# Designing a nanobody against a TIGR00725 family protein

The target is a TIGR00725 family protein from Myxococcota.

Target sequence: MTEPPLARRPIVGVMGGAECGPEEAALAEDVGRLLARRHAILLSGGRGGVMEAASRGAAAEGGLVLGLLPGRDATESPPNAHLSVALFTGLGDGRNYVNACASHALIAIAGGWGTLSEIALARKLGKPVVLLRGWVLDAPDLIRASTAEDAVEEALLSIA

Starting nanobody, numbered sequentially along the chain: EVQLVESGGGLVRAGGSLRLSCAASLRTNLFIWRIFGWFRQDPGKEREFVAAIKGREGITSYPDSVKGRFTISKDNARNAVYLQMNNLKPEDTAVYYCAVAVGLGSDGGLIYYWGQGTQVTVSS

Structure prediction before any mutation:
């Protein structure tokens, strides 16, 4: 009598600003929903904005939603309400490197300097990055998508 | 829309070598990350996996029947995939297809877009 082994699931990091407008939030929510439907684990920094919207979309579909928070506890880094698991790192900005390491592929949705730094870390680590709205970078190995559907499909194909 | 154009097939003697090329009409940023493969097909049979290459670093995979003899490679700048076939045997005779993964099925399996194929004939 043995339980079946846990299936290994793709981990897709979702990067974006801790604040965002409604169009960006809707896009992030769609990404989260689609990732959950494809049985991918959503990983983010666990905060607001894009991270929260993506978490909300994935949670609504019963997805596994992980957040890697920069602080040592929930007082230092309040997690958004939609995480399945909140992991407090105490690493501050260094948490972004752990996000990139843990992800098999990443989707960047809009965002500012923090998102750009995460894109760079992911690419230095050799991780595929899909740009969905936002930064326009002249780098031939960044994948560009214009819809949530394309972004999720490209991220998952890059893992497969 | 994706298009794949194979070339380099032909007639070669057993023990010889042949290099297949596949030009892909994909944006370079998609080409770099996509999974490409070579498959071959005998008449009336299913296509047989021959080689795959994926990701920016070009991770490769081969079945035992060709491992050590065939090498898949790619040129990201030219959007081209290659199959170097060495020490060819008569059983390598087949139509060879370049393929690119364009989707995932409901079971997580890869959905491929296929090129037109190029004939490789290995004579005794």
């Amino acid at each position: 009598m043995t339980e079946p082994p846990l299936a290994r699931r793709p981990i897709v990091g979702v990067m974006g600003g801790a604040e965002c407008g409604p169009e960006e939030a809707a896009l992030a929510e769609d990404v989260g929903r689609l990732l959950a439907r494809r049985h991918a684990i959503l990983l983010s920094g666990g905060r607001g904005g894009v991270m929260e919207a993506a978490s909300r979309g994935a949670a609504a579909e019963g997805g596994l939603v992980l957040g890697l928070l920069p602080g040592r506890d929930a007082t230092e880094s309040p997690p958004n309400a939609h995480l399945s698991v909140a992991l407090f790192t105490g690493l501050g900005d260094g948490r972004n490197y752990v996000n990139a390491c843990a992800s098999h592929a990443l989707i960047a949705i809009a965002g500012g300097w923090g998102t750009l730094s995460e894109i760079a870390l992911a690419r230095k680590l050799g991780k595929p990055v899909v740009l969905l709205r936002g930064w326009v970078l002249d780098a031939p190995d960044l994948i560009r998508a214009s819809t949530a559907e394309d972004a999720v499909e490209e991220a998952l194909l890059s893992i497969a | 829309e994706v298009q794949l154009v194979e070339s380099g097939g032909g007639l070669v003697r057993a023990g010889g070598s042949l290099r297949l090329s596949c030009a892909a009409s994909l944006r370079t940023n998609l080409f770099i990350w996509r999974i490409f493969g070579w498959f071959r097909q005998d008449p009336g049979k299913e296509r047989e996996f021959v080689a795959a290459i994926k990701g920016r670093e070009g991770i490769t995979s081969y079945p035992d029947s060709v491992k050590g003899r065939f090498t898949i490679s790619k040129d990201n700048a030219r959007n081209a995939v290659y199959l170097q076939m060495n020490n060819l045997k008569p059983e390598d005779t087949a139509v060879y297809y370049c393929a690119v993964a364009v989707g995932l099925g409901s079971d997580g399996g890869l959905i491929y877009y296929w090129g037109q194929g190029t004939q490789v004939t290995v004579s005794s």

All structures and binding outcomes here are computed predictions, not measurements.

## 1. G103S

With G103S in CDR3, predicted affinity is about the same. Glycine only grazes target E153 and L157, whereas serine's hydroxyl forms a hydrogen bond to E153. One plausible reading is that this bond merely replaces bonds to water. The starting sequence remains the working design.

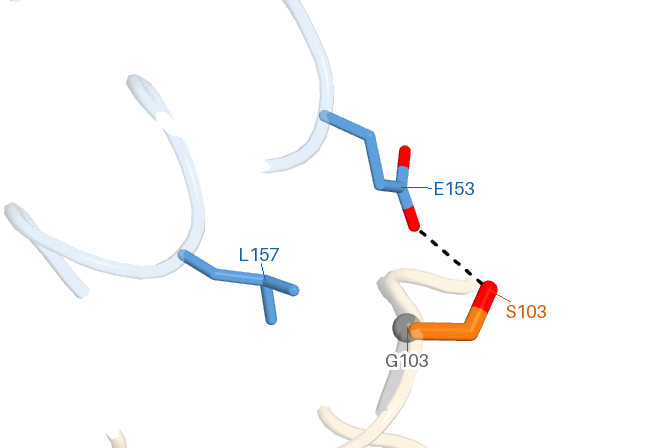
G103S near target E153 and L157, with the old side chain gray, the new one orange and target residues blue. Each close-up shows one of several predicted models, with close polar atoms joined by dashes; the discussion ignores those that don't recur across predictions.

## 2. K54L

The CDR2 substitution K54L is predicted to weaken binding. Lysine hydrogen-bonds to the backbone of target I159 and A160 and rests against A160. Leucine has no amino group to offer, a likely cause, although this mutant cannot be placed reliably on the target. Lysine stays.

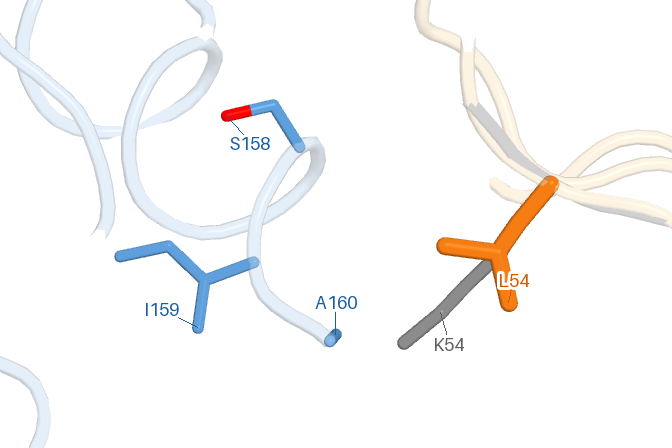
K54L, overlaid on the earlier design's pose, beside target S158, I159 and A160.

## 3. W33Y

Predicted affinity decreases with W33Y in CDR1. Tryptophan lies against target R123, P128, D141 and I143, and hydrogen-bonds to the D141 backbone. The mutant's pose is uncertain, but tyrosine's smaller ring probably cannot reproduce both the coverage and the bond. We keep tryptophan.

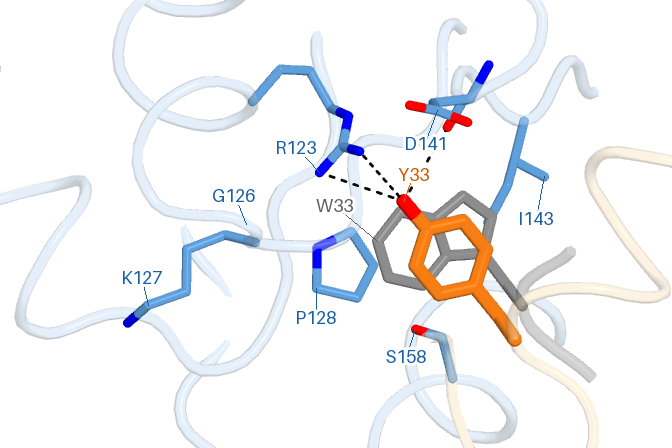
W33Y among target R123, P128, D141 and I143.

## 4. R27K+K54G

The mutant R27K+K54G ranks lower, has no dependable pose, and is dropped. R27 in CDR1 only brushes target R144, while glycine at 54 removes the side chain that bonds to target I159 and A160. That loss fits the K54L result, though R27K may also contribute.

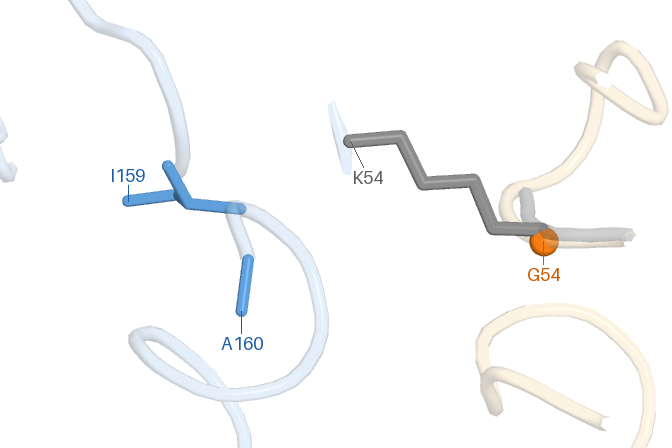
K54G, overlaid on the earlier design's pose, near target I159 and A160.

## 5. N29G+S106P

For N29G+S106P, predicted affinity is higher, making it the working design. In CDR1, N29 had a main-chain hydrogen bond with target P140 and both bonded to and leaned on L142. G29 instead bonds through its backbone to target E154, and binder K54 loses its bond to I159.

Position 106 in CDR3 makes no lasting target contact as either residue. Glycine may let one loop settle differently, or proline may stiffen the other; the effects cannot be separated.

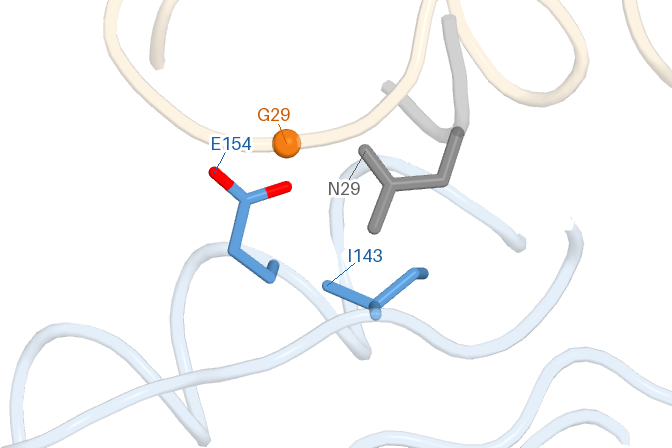
N29G, with the old binder overlaid on the new pose, near target I143 and E154.

## 6. I32F+L104Y

Predicted affinity is much lower for I32F+L104Y, so neither substitution is kept. I32 in CDR1 sits against target D141. L104 in CDR3 covers target L156 and L157, with a backbone hydrogen bond to E153. Either new ring could fit poorly, but without a trustworthy pose we cannot tell which.

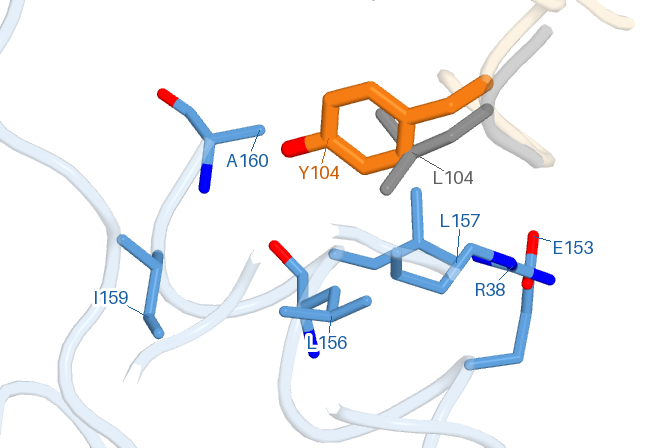
L104Y, overlaid on the earlier design's pose, near target E153, L156 and L157.

## 7. W33R+L104P

W33R+L104P is predicted to weaken binding greatly and is discarded. No reliable pose emerges, so we reason from chemistry. Arginine replaces the broad ring covering target R123, P128 and I143, and may bring like charges together. Proline lacks a backbone NH and would reach less of target L156 and L157. Either could be responsible.

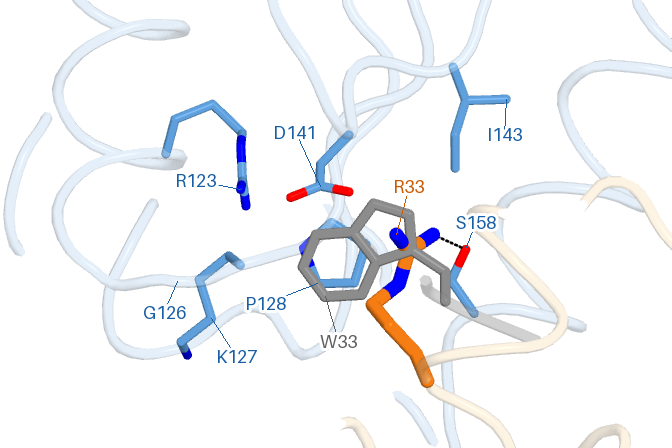
W33R among target R123, K127, P128, D141 and I143.

## 8. L30Y

L30Y in CDR1 leaves predicted affinity essentially unchanged. Leucine contacts target D141, L142 and I143. Tyrosine keeps only I143 and adds a hydrogen bond to the target's R144 backbone, apparently an even trade. The working design retains leucine.

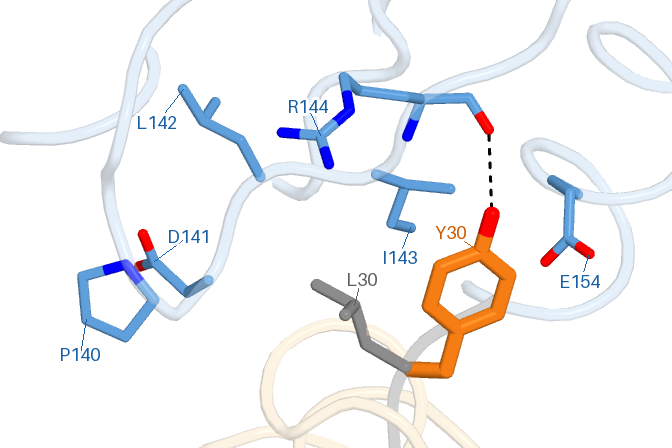
L30Y beside target D141, L142, I143, R144 and E154.

## 9. I35P

Predicted affinity increases with I35P, which we carry forward. Both side chains at this CDR1 position touch target A160, so the visible gains lie elsewhere: binder L30 now packs against target E154, W33 against S158, and R56 against D141. Proline restricts the backbone and may hold the loop in a shape that seats the binder better.

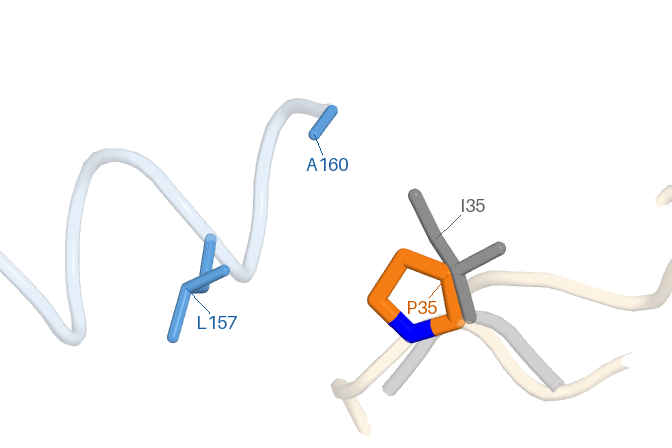
I35P near target L157 and A160.

## 10. R34K+L110I

R34K+L110I ranks far lower and is set aside. R34 in CDR1 forms a salt bridge with target E154, and L110 in CDR3 rests on target A160. Lysine keeps the charge but has less reach, while isoleucine branches closer to the backbone. Either geometric change might matter; the mutant's pose is too uncertain to decide.

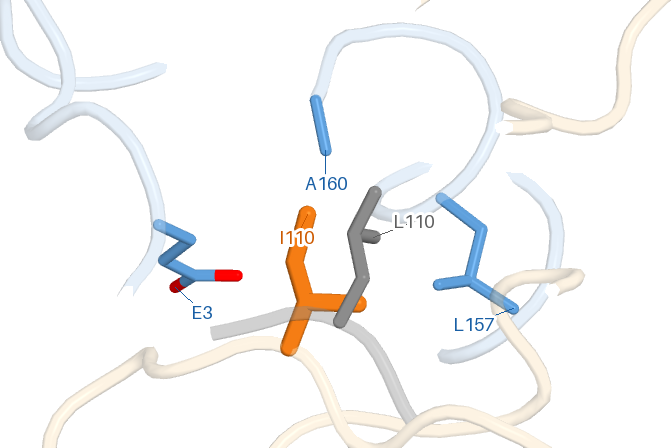
L110I with target E3, L157 and A160.

## 11. L104F

L104F is predicted to strengthen binding and joins the working design. Phenylalanine keeps leucine's contact with target L156 and L157 and extends the packing to E153 and A160. The backbone hydrogen bond to E153 disappears, as does binder R56's packing against target D141. Wider coverage of this largely nonpolar helical surface seems to outweigh those losses. It also suggests that a ring at 104 was not in itself the trouble in I32F+L104Y.

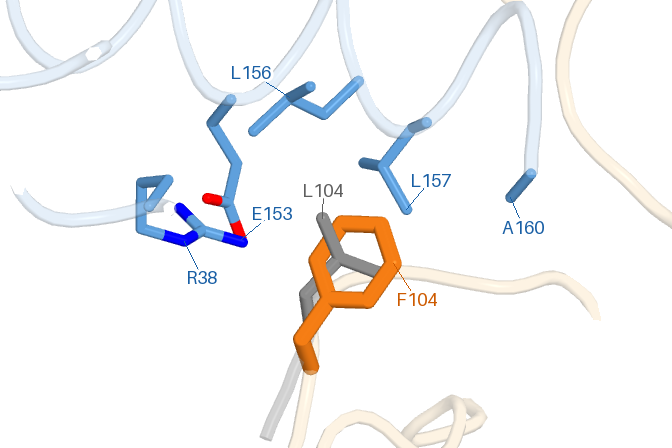
L104F beside target E153, L156, L157 and A160.

## 12. R34T+F104W

With R34T+F104W, predicted affinity decreases sharply. Threonine loses the salt bridge to target E154 and scarcely reaches L157. Tryptophan, though larger than phenylalanine, retains only target A160, giving up E153, L156 and L157. Binder R27 picks up a salt bridge with E154, evidently too little compensation. Both positions lose contacts, so neither takes the blame alone, and both revert.

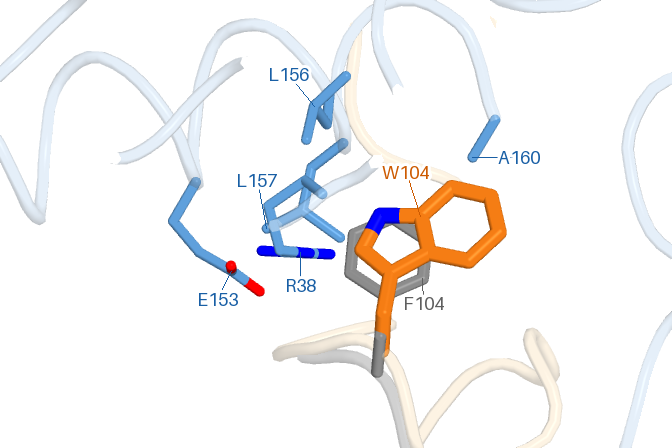
F104W near target E153, L156, L157 and A160.

## 13. G103S

On the current working design, G103S ranks about level. Serine, like glycine, only skims target E153 and L157, this time forming no hydrogen bond. The position seems indifferent between these small residues, and glycine stays.

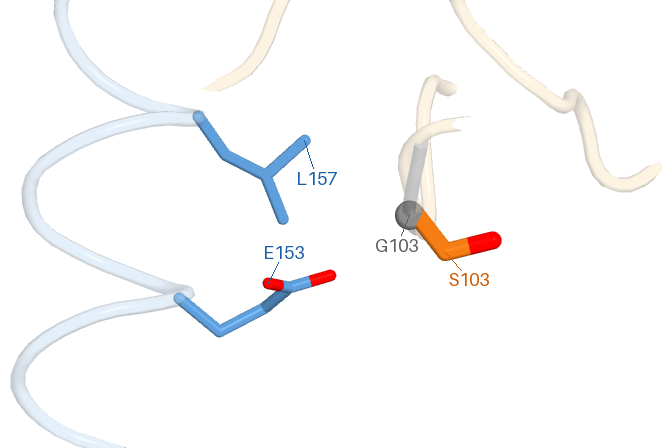
G103S beside target E153 and L157.

## 14. L30S+G103S

Predicted affinity is higher with L30S+G103S, and both substitutions are adopted. L30 had packed against target E154; serine hydrogen-bonds to it, a more natural pairing for a carboxylate. Binder R34 also gains contact with target L157, while position 103 still makes only glancing contact. Because G103S alone was neutral on the same background, L30S probably supplies the gain.

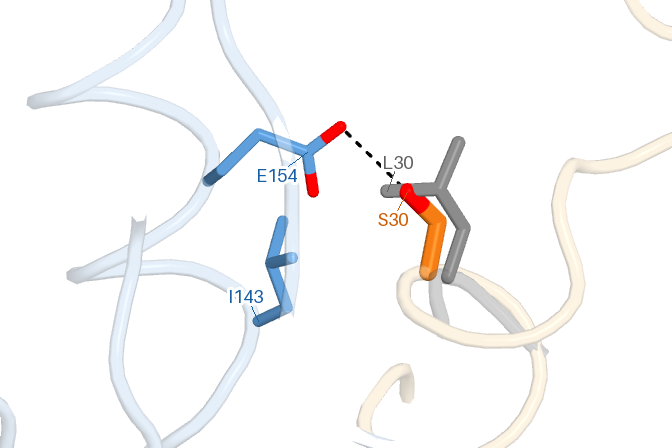
L30S near target I143 and E154.

## 15. I32V+F104K

I32V+F104K lowers predicted affinity and is not retained. Valine preserves isoleucine's contact with target D141. Lysine makes a backbone hydrogen bond to target E153 but abandons the ring's packing on L156, L157 and A160. Lost nonpolar contact is the likelier explanation, although valine is not tested alone.

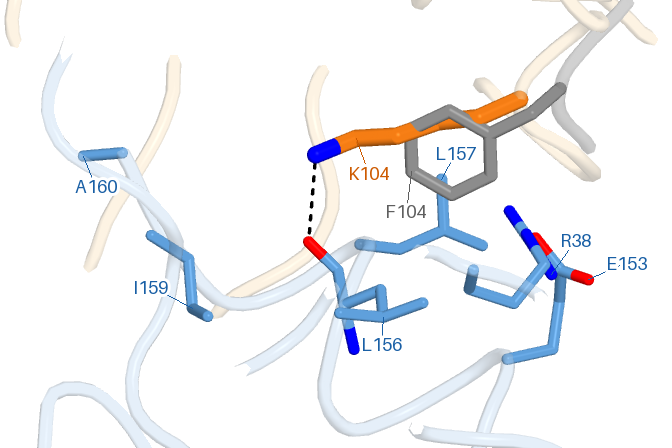
F104K near target E153, L156, L157 and A160.

## 16. G29P

The mutant G29P ranks lower, so glycine stays. In the working design, G29 now shares a main-chain hydrogen bond with target P140. Proline loses that bond and rests against target L142 and I143 instead. Its missing NH and constrained backbone may both suit this position poorly.

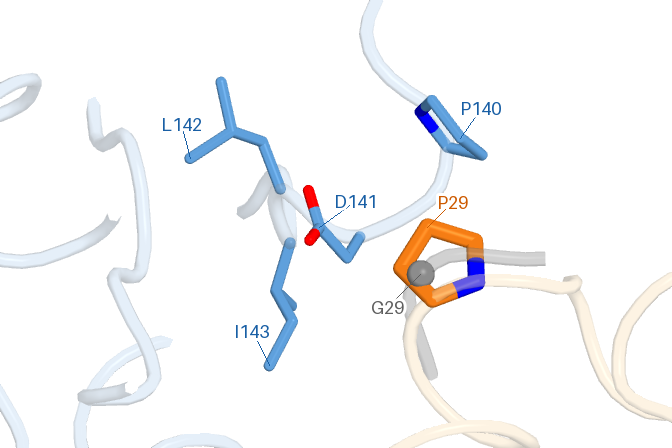
G29P beside target P140, D141, L142 and I143.

## The final design

The best design overall comes from mutant 14 and carries N29G+L30S+I35P+G103S+L104F+S106P. Its predicted affinity is much higher than that of the starting nanobody, and its interface is modelled with confidence.

Final sequence: EVQLVESGGGLVRAGGSLRLSCAASLRTGSFIWRPFGWFRQDPGKEREFVAAIKGREGITSYPDSVKGRFTISKDNARNAVYLQMNNLKPEDTAVYYCAVAVSFGPDGGLIYYWGQGTQVTVSS

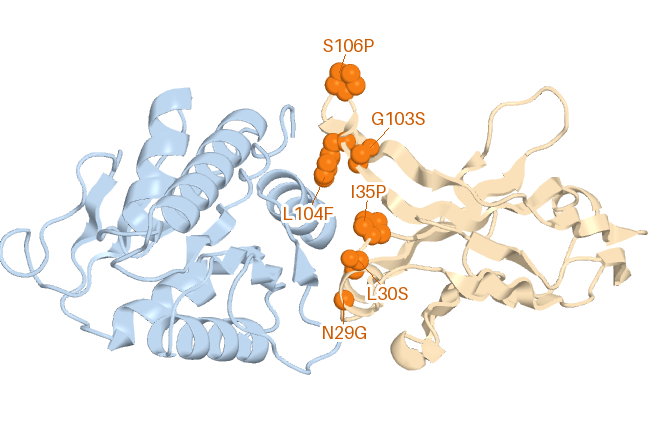
The final complex, with the target pale blue, the binder pale orange and side chains that differ from the start as orange spheres.

## What this target wants

Around the target's P140–I143 stretch, the predictions favor glycine at binder position 29, bonding to the P140 backbone, and tryptophan at 33. That ring spans target R123, K127, P128, I143 and S158 while hydrogen-bonding to the D141 backbone. Binder I32 packs against D141, and R56 forms a salt bridge with it despite lying near the like-charged target R123.

On the target's last helix, they favor polar partners for E154: serine at binder position 30 and arginine at 34. The nonpolar patch of target L156, L157 and A160 is best served by phenylalanine at 104. Binder L110 also covers A160, and K54 bonds to its backbone. Proline at 35 appears to help indirectly through loop shape.

The predictions argue against proline at 29, tyrosine at 33, and leucine at 54. Replacing R34, or putting tyrosine, tryptophan, lysine or proline at 104, also looks unfavorable, though these were tested only alongside other substitutions. A new hydrogen bond or a larger side chain is not enough by itself: what appears to count is how well it fits and which contacts it displaces.